The target is a response regulator receiver protein from Anaeromyxobacter, and the sequence shown may be a single domain of it.

Target sequence: MRAIRWDHPDAFDDVLLLVAPDDAHRRVLRERLAQVRGREQPGERGLHPRFKIVAVPGGRESLRRAGGVTIAMVNLELPKGPGLETIRELREAREDLAILAYATTAGASDAMAAVMAGADFFFDCRDESSAALAHVVDLAIERRRLTHTIEKQEADVEEARGRLAQLAGELVGTMPGLWPLHSREDVLPFREAARRYLLAATRFFARDPRGLAKALGVSYFSLRRLLARYDVPFPAARPRK

The binder is a minibinder of 68 residues, and its starting design is the first template.

Starting binder sequence: MTKEEIIKLINDTIKYLIDNVETISKSEIYERYSSLFRALYSSDISKEDTKEIDQFLSISLSVLQFKK

Modelled complex:
Amino acid sequence: MRAIRWDHPDAFDDVLLLVAPDDAHRRVLRERLAQVRGREQPGERGLHPRFKIVAVPGGRESLRRAGGVTIAMVNLELPKGPGLETIRELREAREDLAILAYATTAGASDAMAAVMAGADFFFDCRDESSAALAHVVDLAIERRRLTHTIEKQEADVEEARGRLAQLAGELVGTMPGLWPLHSREDVLPFREAARRYLLAATRFFARDPRGLAKALGVSYFSLRRLLARYDVPFPAARPRK
Amino acid sequence: MTKEEIIKLINDTIKYLIDNVETISKSEIYERYSSLFRALYSSDISKEDTKEIDQFLSISLSVLQFKK
Repeated sequence: MRAIRWDHPDAFDDVLLLVAPDDAHRRVLRERLAQVRGREQPGERGLHPRFKIVAVPGGRESLRRAGGVTIAMVNLELPKGPGLETIRELREAREDLAILAYATTAGASDAMAAVMAGADFFFDCRDESSAALAHVVDLAIERRRLTHTIEKQEADVEEARGRLAQLAGELVGTMPGLWPLHSREDVLPFREAARRYLLAATRFFARDPRGLAKALGVSYFSLRRLLARYDVPFPAARPRK
Repeated sequence: MTKEEIIKLINDTIKYLIDNVETISKSEIYERYSSLFRALYSSDISKEDTKEIDQFLSISLSVLQFKK
């Protein structure tokens, strides 16, 4: 069995990890997967195979290969240990990995169990259509891309919000007005100075009252009483999405 | 789309697939589910509801093939 090739230019855009019980299964599925819709070949008629296939016999080998593959096809009928456990381990290792469970002797409850274990879909290998296989493989990949794109966008937004809050805090720290004082006219009644500080602080933690409490060194309950004492509006928490 | 609208679209699509299970190809089933997933992820619904509906779609597609 061949290890995943890293940093090599090759004819394939994607790597498929095939977890199958024996060489006969692997050969049949390799042929079917080679017929899955691929890239057009310049100067040749027909399509180039879309996937480089790395075949392994079991779950331990699949985990070693998981870091470099685009999609995994996992046979539920593995000879050493259940295919469901392999699916759980792969999903736990790679949230963005497309996982397609397959079998020839499974029923609906096995298909449901595979999806519950972390597979995107189940494919019944009794269906001999190469078009059906191509579509379910594409669907599994697309589903993972949709999920991953949303998660990345949310993480990027939260990171950007944190950077803006840090920058705003640095600007306030360099601006005259609260500290240091430059003349007696800069001296405010203590209550007004506290109010201005708390107003500025709430702007840096808009919609994050728990973060504000932590930054001010008070409990969340104490924060509410503190802001009320100085007539500062309590920042509303953002509703969950 | 609202949550109610996406659920109605899903139910209508699955009913159509079941009613035509004898004649409809697996390729068309997969194409219709691809459209449902795209509609789901472009809908304005909560992340928790999206995950729940996504799992229902994955399970229903995976078991639908046993109706033939």

Two binder helices make the contact. Helix 2 runs along target helix residues from A132 to I150: Y30 rests on A132, H135 and V136, F37 on F121, L139 and R143, and Y41 on L146 and I150. Its charged residues pair up too, K26 with D127 and R38 with E142. Helix 3 covers the strand at F121 and F122 and the nearby A106 to V115 stretch. There F66 sits among A106, G107, A108, A111 and F122, while Q65 hydrogen-bonds to the backbone of F122 and D124. Structures and outcomes alike are computed, not measured: each reported effect rests on how a structure prediction model scores the interface.

The first design makes the edit Q55L on helix 3. Binder Q55 only grazes target M116. Is the Q55L variant predicted to outperform the template at binding?

Prediction: No, they perform about alike, and the template stays. L55 has no clearly placed contact in the model. The likely reason is that Q55 contributes little to begin with, so there is little to lose.

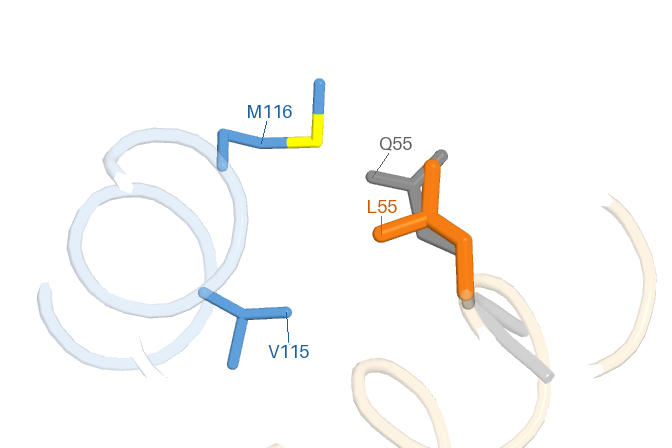
Q55L in close-up, with the old side chain gray, the new one orange and target residues V115 and M116 blue. Dashes in these pictures mark polar contacts in a single prediction; some don't hold up in repeat predictions, and the text doesn't count them.

The next design combines S34T and F66L. Binder S34 hydrogen-bonds to target E142, and F66 fills the patch formed by A106, G107, A108, A111 and F122. Is the target predicted to be bound less tightly after both edits?

Prediction: Yes, less tightly, so the template stays. Neither new side chain is placed with confidence. Leucine is smaller than phenylalanine and lacks its ring, which may leave the patch less well covered, but the two edits are not separated here.

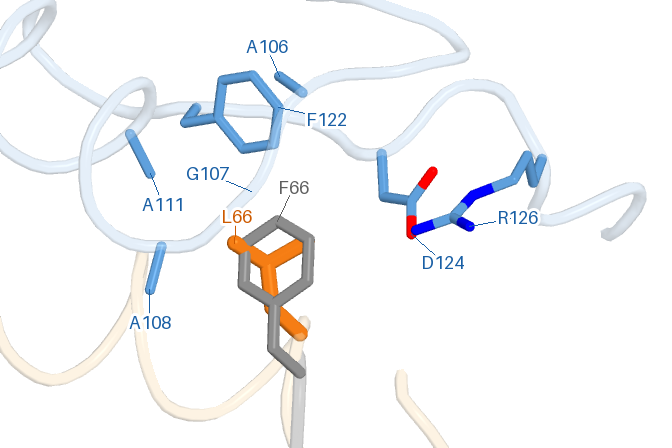
F66L in close-up, with target residues A106, G107, A108, A111, F122, D124 and R126.

The next edit is Y41N on helix 2. Binder Y41 lies against target L146 and I150 and hydrogen-bonds to T147. Is Y41N expected to compromise binding relative to the template?

Prediction: Yes, it compromises it, and the template stays. N41 has no reliably modelled contact. Asparagine is short and polar, so it probably cannot replace the tyrosine's cover over L146 and I150.

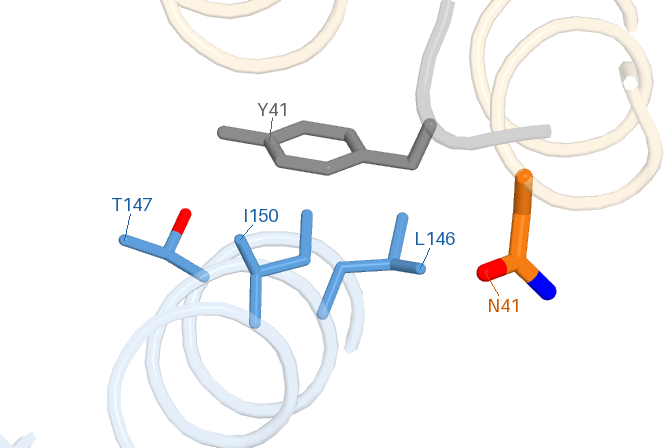
Y41N in close-up, with target residues L146, T147 and I150.

The same position now takes a long, charged side chain: Y41K. The template still has Y41 against L146 and I150, with its hydrogen bond to T147. Is binding predicted to survive Y41K intact?

Prediction: Yes, roughly intact, though with no gain, so the template stays. K41 reaches L146, T147 and I150 and keeps a hydrogen bond to T147. Its length probably lets it do much of the tyrosine's work, where asparagine falls short.

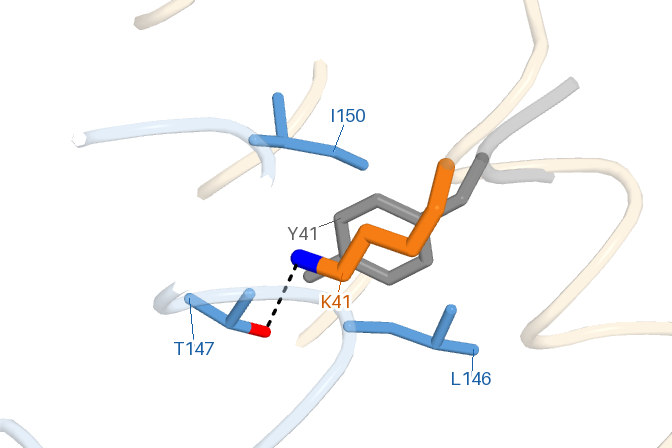
Y41K in close-up, with target residues L146, T147 and I150.

The next design pairs E31A with F37Y, both on helix 2. Binder E31 touches target H135, and F37 packs against F121, L139 and R143. Honestly, are these edits expected to be bad news for binding?

Prediction: No, good news: binding rises, and both edits enter the template. Y37 keeps F121 and R143 but no longer L139, A31 has no steady contact, and S58 loses its touch on F121. The listed contacts shrink, so they do not explain the gain, and neither edit can be credited alone.

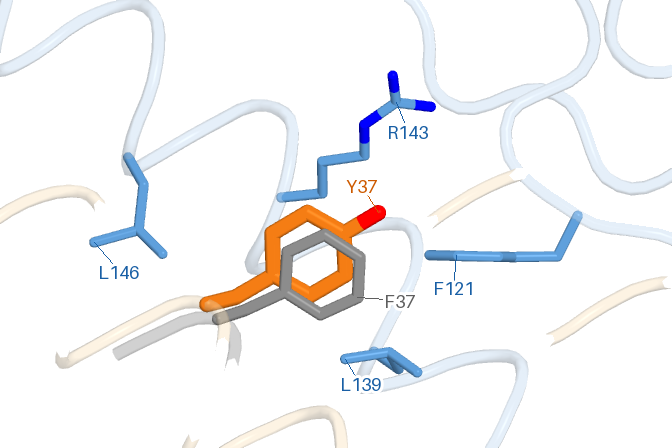
F37Y in close-up, with target residues F121, L139, R143 and L146.

The next design makes S34N and R38K. Binder S34 hydrogen-bonds to target E142, and R38 forms a salt bridge with the same residue. Could the pair be predicted to give the binder a tighter hold on the target?

Prediction: No, a looser hold, and the template stays. N34 turns to L139, and K38 merely brushes E142. Two polar links to E142 are gone at once, which likely costs affinity, though the share of each edit is unknown.

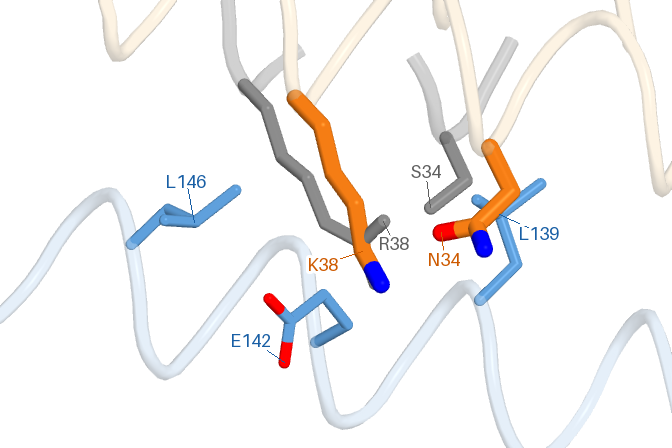
S34N and R38K in close-up, with target residues L139, E142 and L146.

The next design makes D54E and Q65E on helix 3. Binder D54 forms a salt bridge with target R143, while Q65 lies on F122 and hydrogen-bonds to its backbone. Is this variant predicted to outperform the template?

Prediction: No, it underperforms by a wide margin, and the template stays. Neither glutamate has a dependable placement. E65 brings a negative charge close to target D124, a plausible source of repulsion, but the edits come together and the blame cannot be divided.

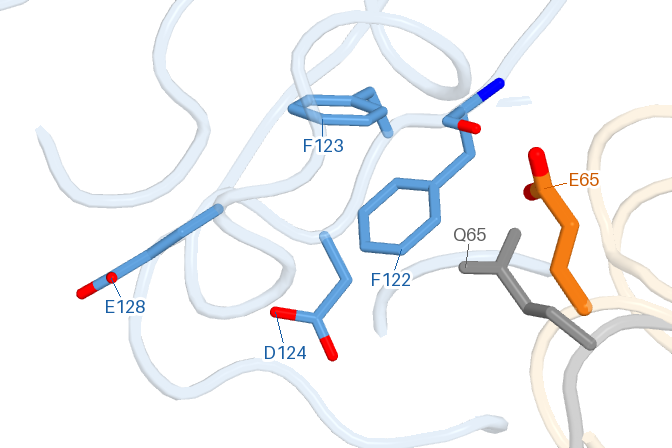
Q65E in close-up, with target residues F122, F123, D124 and E128.

The next edit is K47I on helix 3. Binder K47 forms a salt bridge with target E154. Is the target predicted to be bound less tightly after K47I?

Prediction: No, more tightly, and K47I joins the template. I47 rests on I150 and E154, while binder K51 now forms a salt bridge with E154, and D54 gains contact with R143 and a hydrogen bond to T147. The likely benefit is greasy contact at 47 with the charge pairing taken over by K51.

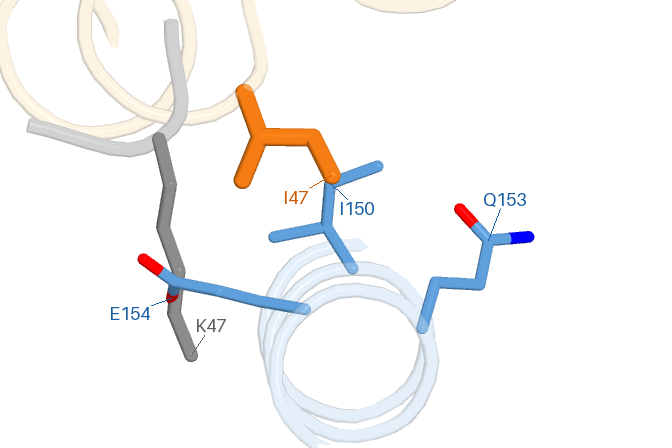
K47I in close-up, with target residues I150, Q153 and E154.

The next design combines S27A and Y41R on helix 2. The backbone of binder S27 hydrogen-bonds to target H135, and Y41 covers L146 and I150 and hydrogen-bonds to T147. Are the two edits expected to compromise binding relative to the template?

Prediction: No, they are an improvement, and a large one, so both are carried forward. A27 packs on A131 and A132. R41 forms a salt bridge with E142 and lies along R145, L146 and T149. A new charge pair with E142 is a likely contributor, but the edits are not tested apart.

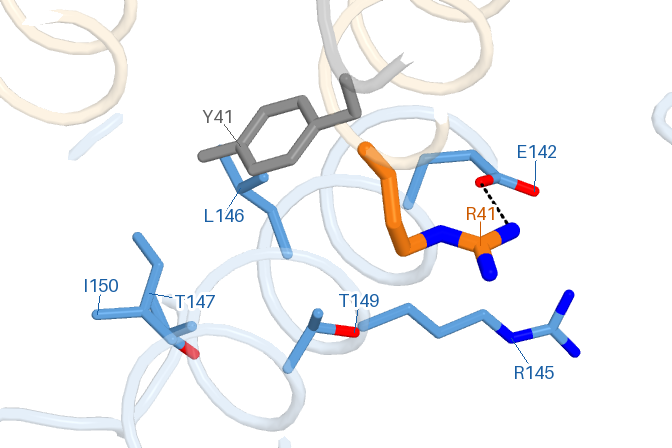
Y41R in close-up, with target residues E142, R145, L146, T147, T149 and I150.

The next edit is I59G on helix 3. Binder I59 lightly touches target M112 and V115. Is binding predicted to survive I59G intact?

Prediction: No, it weakens greatly, and the template stays. G59 has no steady contact, since glycine has no side chain to offer M112 and V115. The lost contact is slight, however, and does not by itself account for so large a drop.

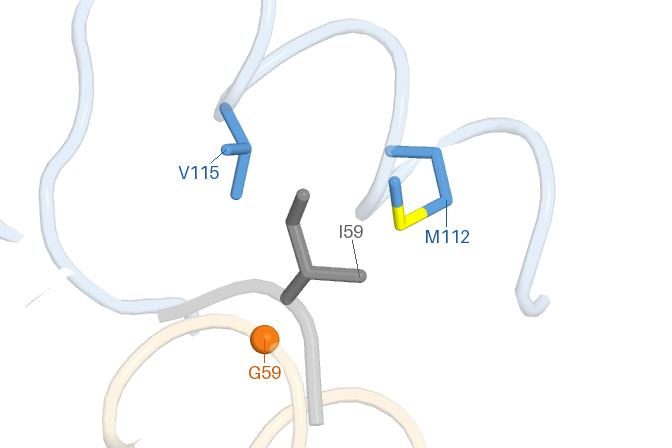
I59G in close-up, with target residues M112 and V115.

The next design makes K26L and K67M. Binder K26 lightly touches target D124 and D127, while K67 has no steady contact. Frankly, is the pair expected to be bad news for binding?

Prediction: Yes, binding suffers, and the template stays. Neither L26 nor M67 makes a steady contact. Losing a positive charge beside two aspartates may be part of the cause, but this design alone cannot say which edit matters.

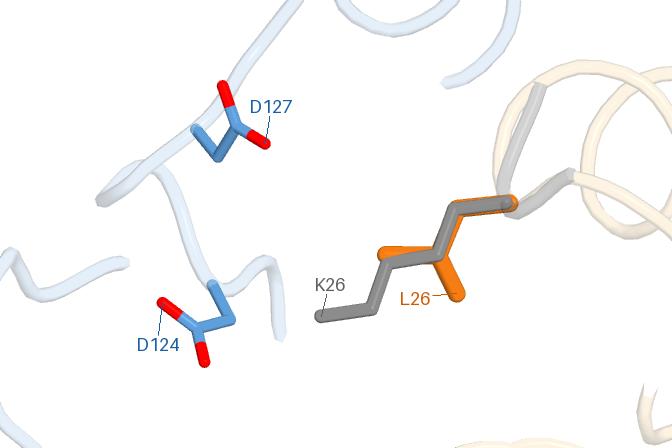
K26L in close-up, with target residues D124 and D127.

K26L returns, this time with S25P. Binder S25, in the loop before helix 2, has no steady contact, and K26 again brushes target D124 and D127. Could this combination be predicted to give a tighter hold on the target?

Prediction: No, the hold stays similar, and so does the template. L26 skims D127 and A132, P25 touches nothing steadily, and Q65 loses its packing on F122. The contacts do not show why this pair holds level.

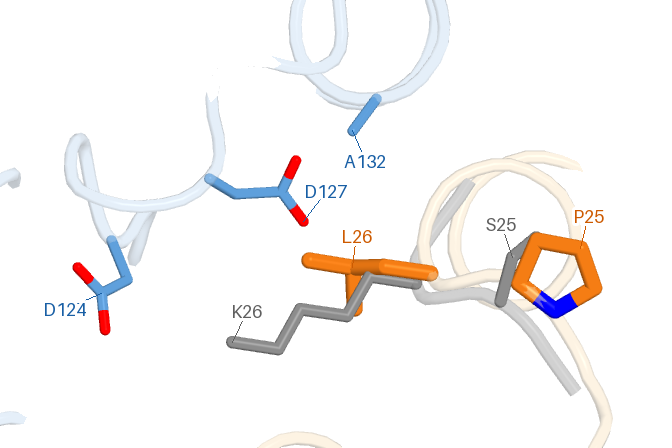
K26L and S25P in close-up, with target residues D124, D127 and A132.

Now K26L stands alone, replacing the same lysine beside target D124 and D127. Is the K26L variant predicted to outperform the template?

Prediction: No, it underperforms, and the template stays. L26 keeps only a faint touch on D127. An uncharged side chain cannot pair with the aspartates, the likely reason for the loss; S25P seems to offset it by a route the contacts do not reveal.

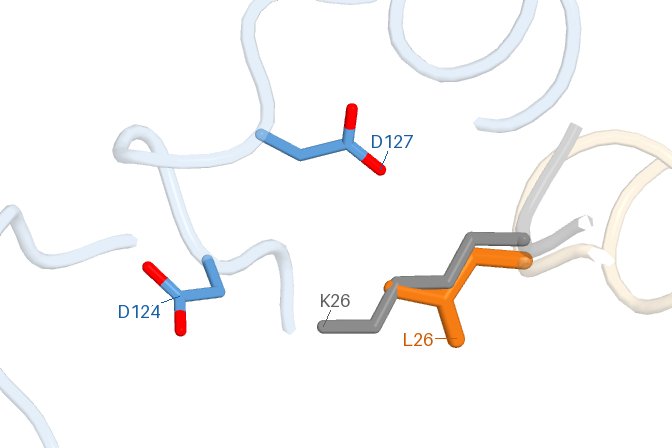
K26L in close-up, with target residues D124 and D127.

The next edit is Q65N on helix 3. Binder Q65 packs on target F122 and hydrogen-bonds to its backbone. Is the target predicted to be bound less tightly after Q65N?

Prediction: Yes, far less tightly, and the template stays. N65 keeps the hydrogen bond but not the packing, and neighboring F66 also loses F122. The shorter side chain probably covers F122 less well.

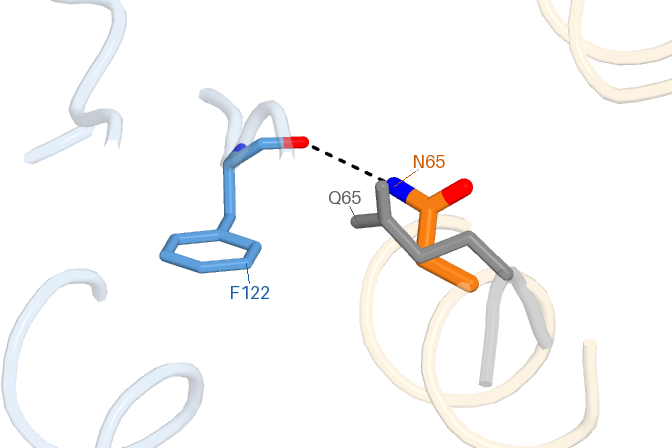
Q65N in close-up, with target residue F122.

The next edit is F66W. Binder F66 is nestled among target A106, G107, A108, A111 and F122. Is F66W expected to compromise binding relative to the template?

Prediction: Yes, it compromises it badly, and the template stays. W66 retains only A108, and Q65 loses its packing on F122. Tryptophan is probably too bulky for a site that phenylalanine fills.

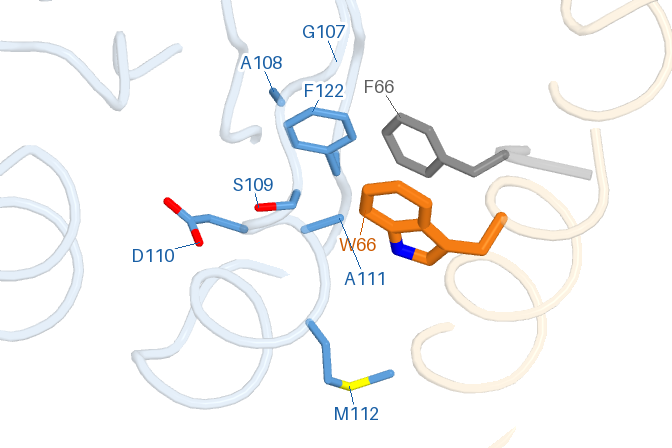
F66W in close-up, with target residues G107, A108, S109, D110, A111, M112 and F122.

The next design makes A27D and Y37R on helix 2. Binder A27 packs on target A131 and A132, and Y37 on F121, L139, R143 and L146. Is binding predicted to survive both edits intact?

Prediction: No, it weakens severely, and the template stays. Neither new side chain has a trustworthy placement. D27 puts a charge against two alanines and R37 puts a positive charge near R143, both plausible penalties, though their shares are unknown.

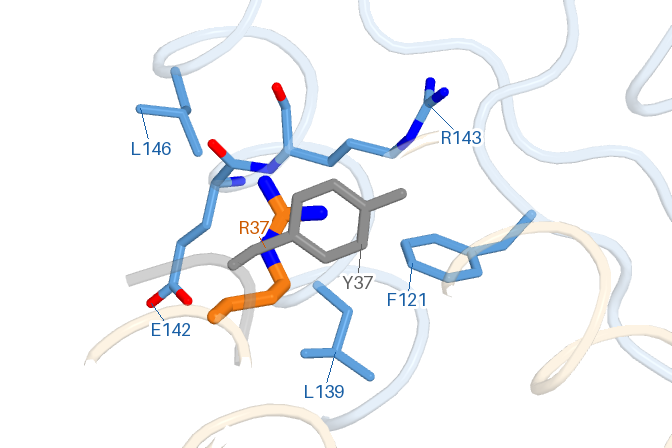
Y37R in close-up, with target residues F121, L139, E142, R143 and L146.

The best design overall is therefore the template carrying S27A, E31A, F37Y, Y41R and K47I, predicted to bind far better than the start.

Final binder sequence: MTKEEIIKLINDTIKYLIDNVETISKAEIYARYSSLYRALRSSDISIEDTKEIDQFLSISLSVLQFKK

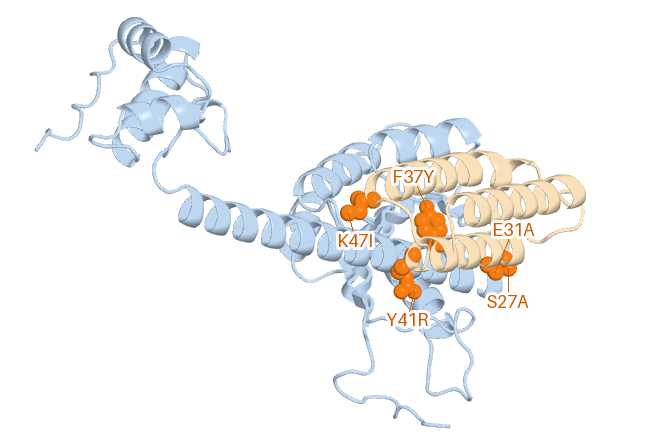
The whole final complex, with the target pale blue, the binder pale orange and the side chains that differ from the start shown as orange spheres.

What does this target want from a binder? On helix 3, the predictions favor phenylalanine at 66, against A106, G107, A108, A111 and F122: tryptophan fares far worse alone, and leucine worse alongside S34T. They favor glutamine at 65, whose side chain both covers F122 and bonds to its backbone; asparagine is too little, and glutamate fails in company with D54E. Position 59 needs more than glycine, and isoleucine at 47 beats lysine.

On helix 2, position 41 favors a long side chain that can lie along L146. Lysine roughly matches tyrosine, asparagine does not, and arginine arrives with a large gain shared with S27A. Small alanine at 27 suits A131 and A132, and an aromatic at 37 suits F121, L139 and L146; their charged replacements fail together. Arginine at 38 answers the acidic D138 and E142, with lysine weaker in a paired test. A positive charge at 26 is favored near D124 and D127, although S25P appears to make its loss tolerable. The main things to avoid are shortened side chains at 41 and 65, extra bulk at 66, and charges that meet their like or face greasy surface.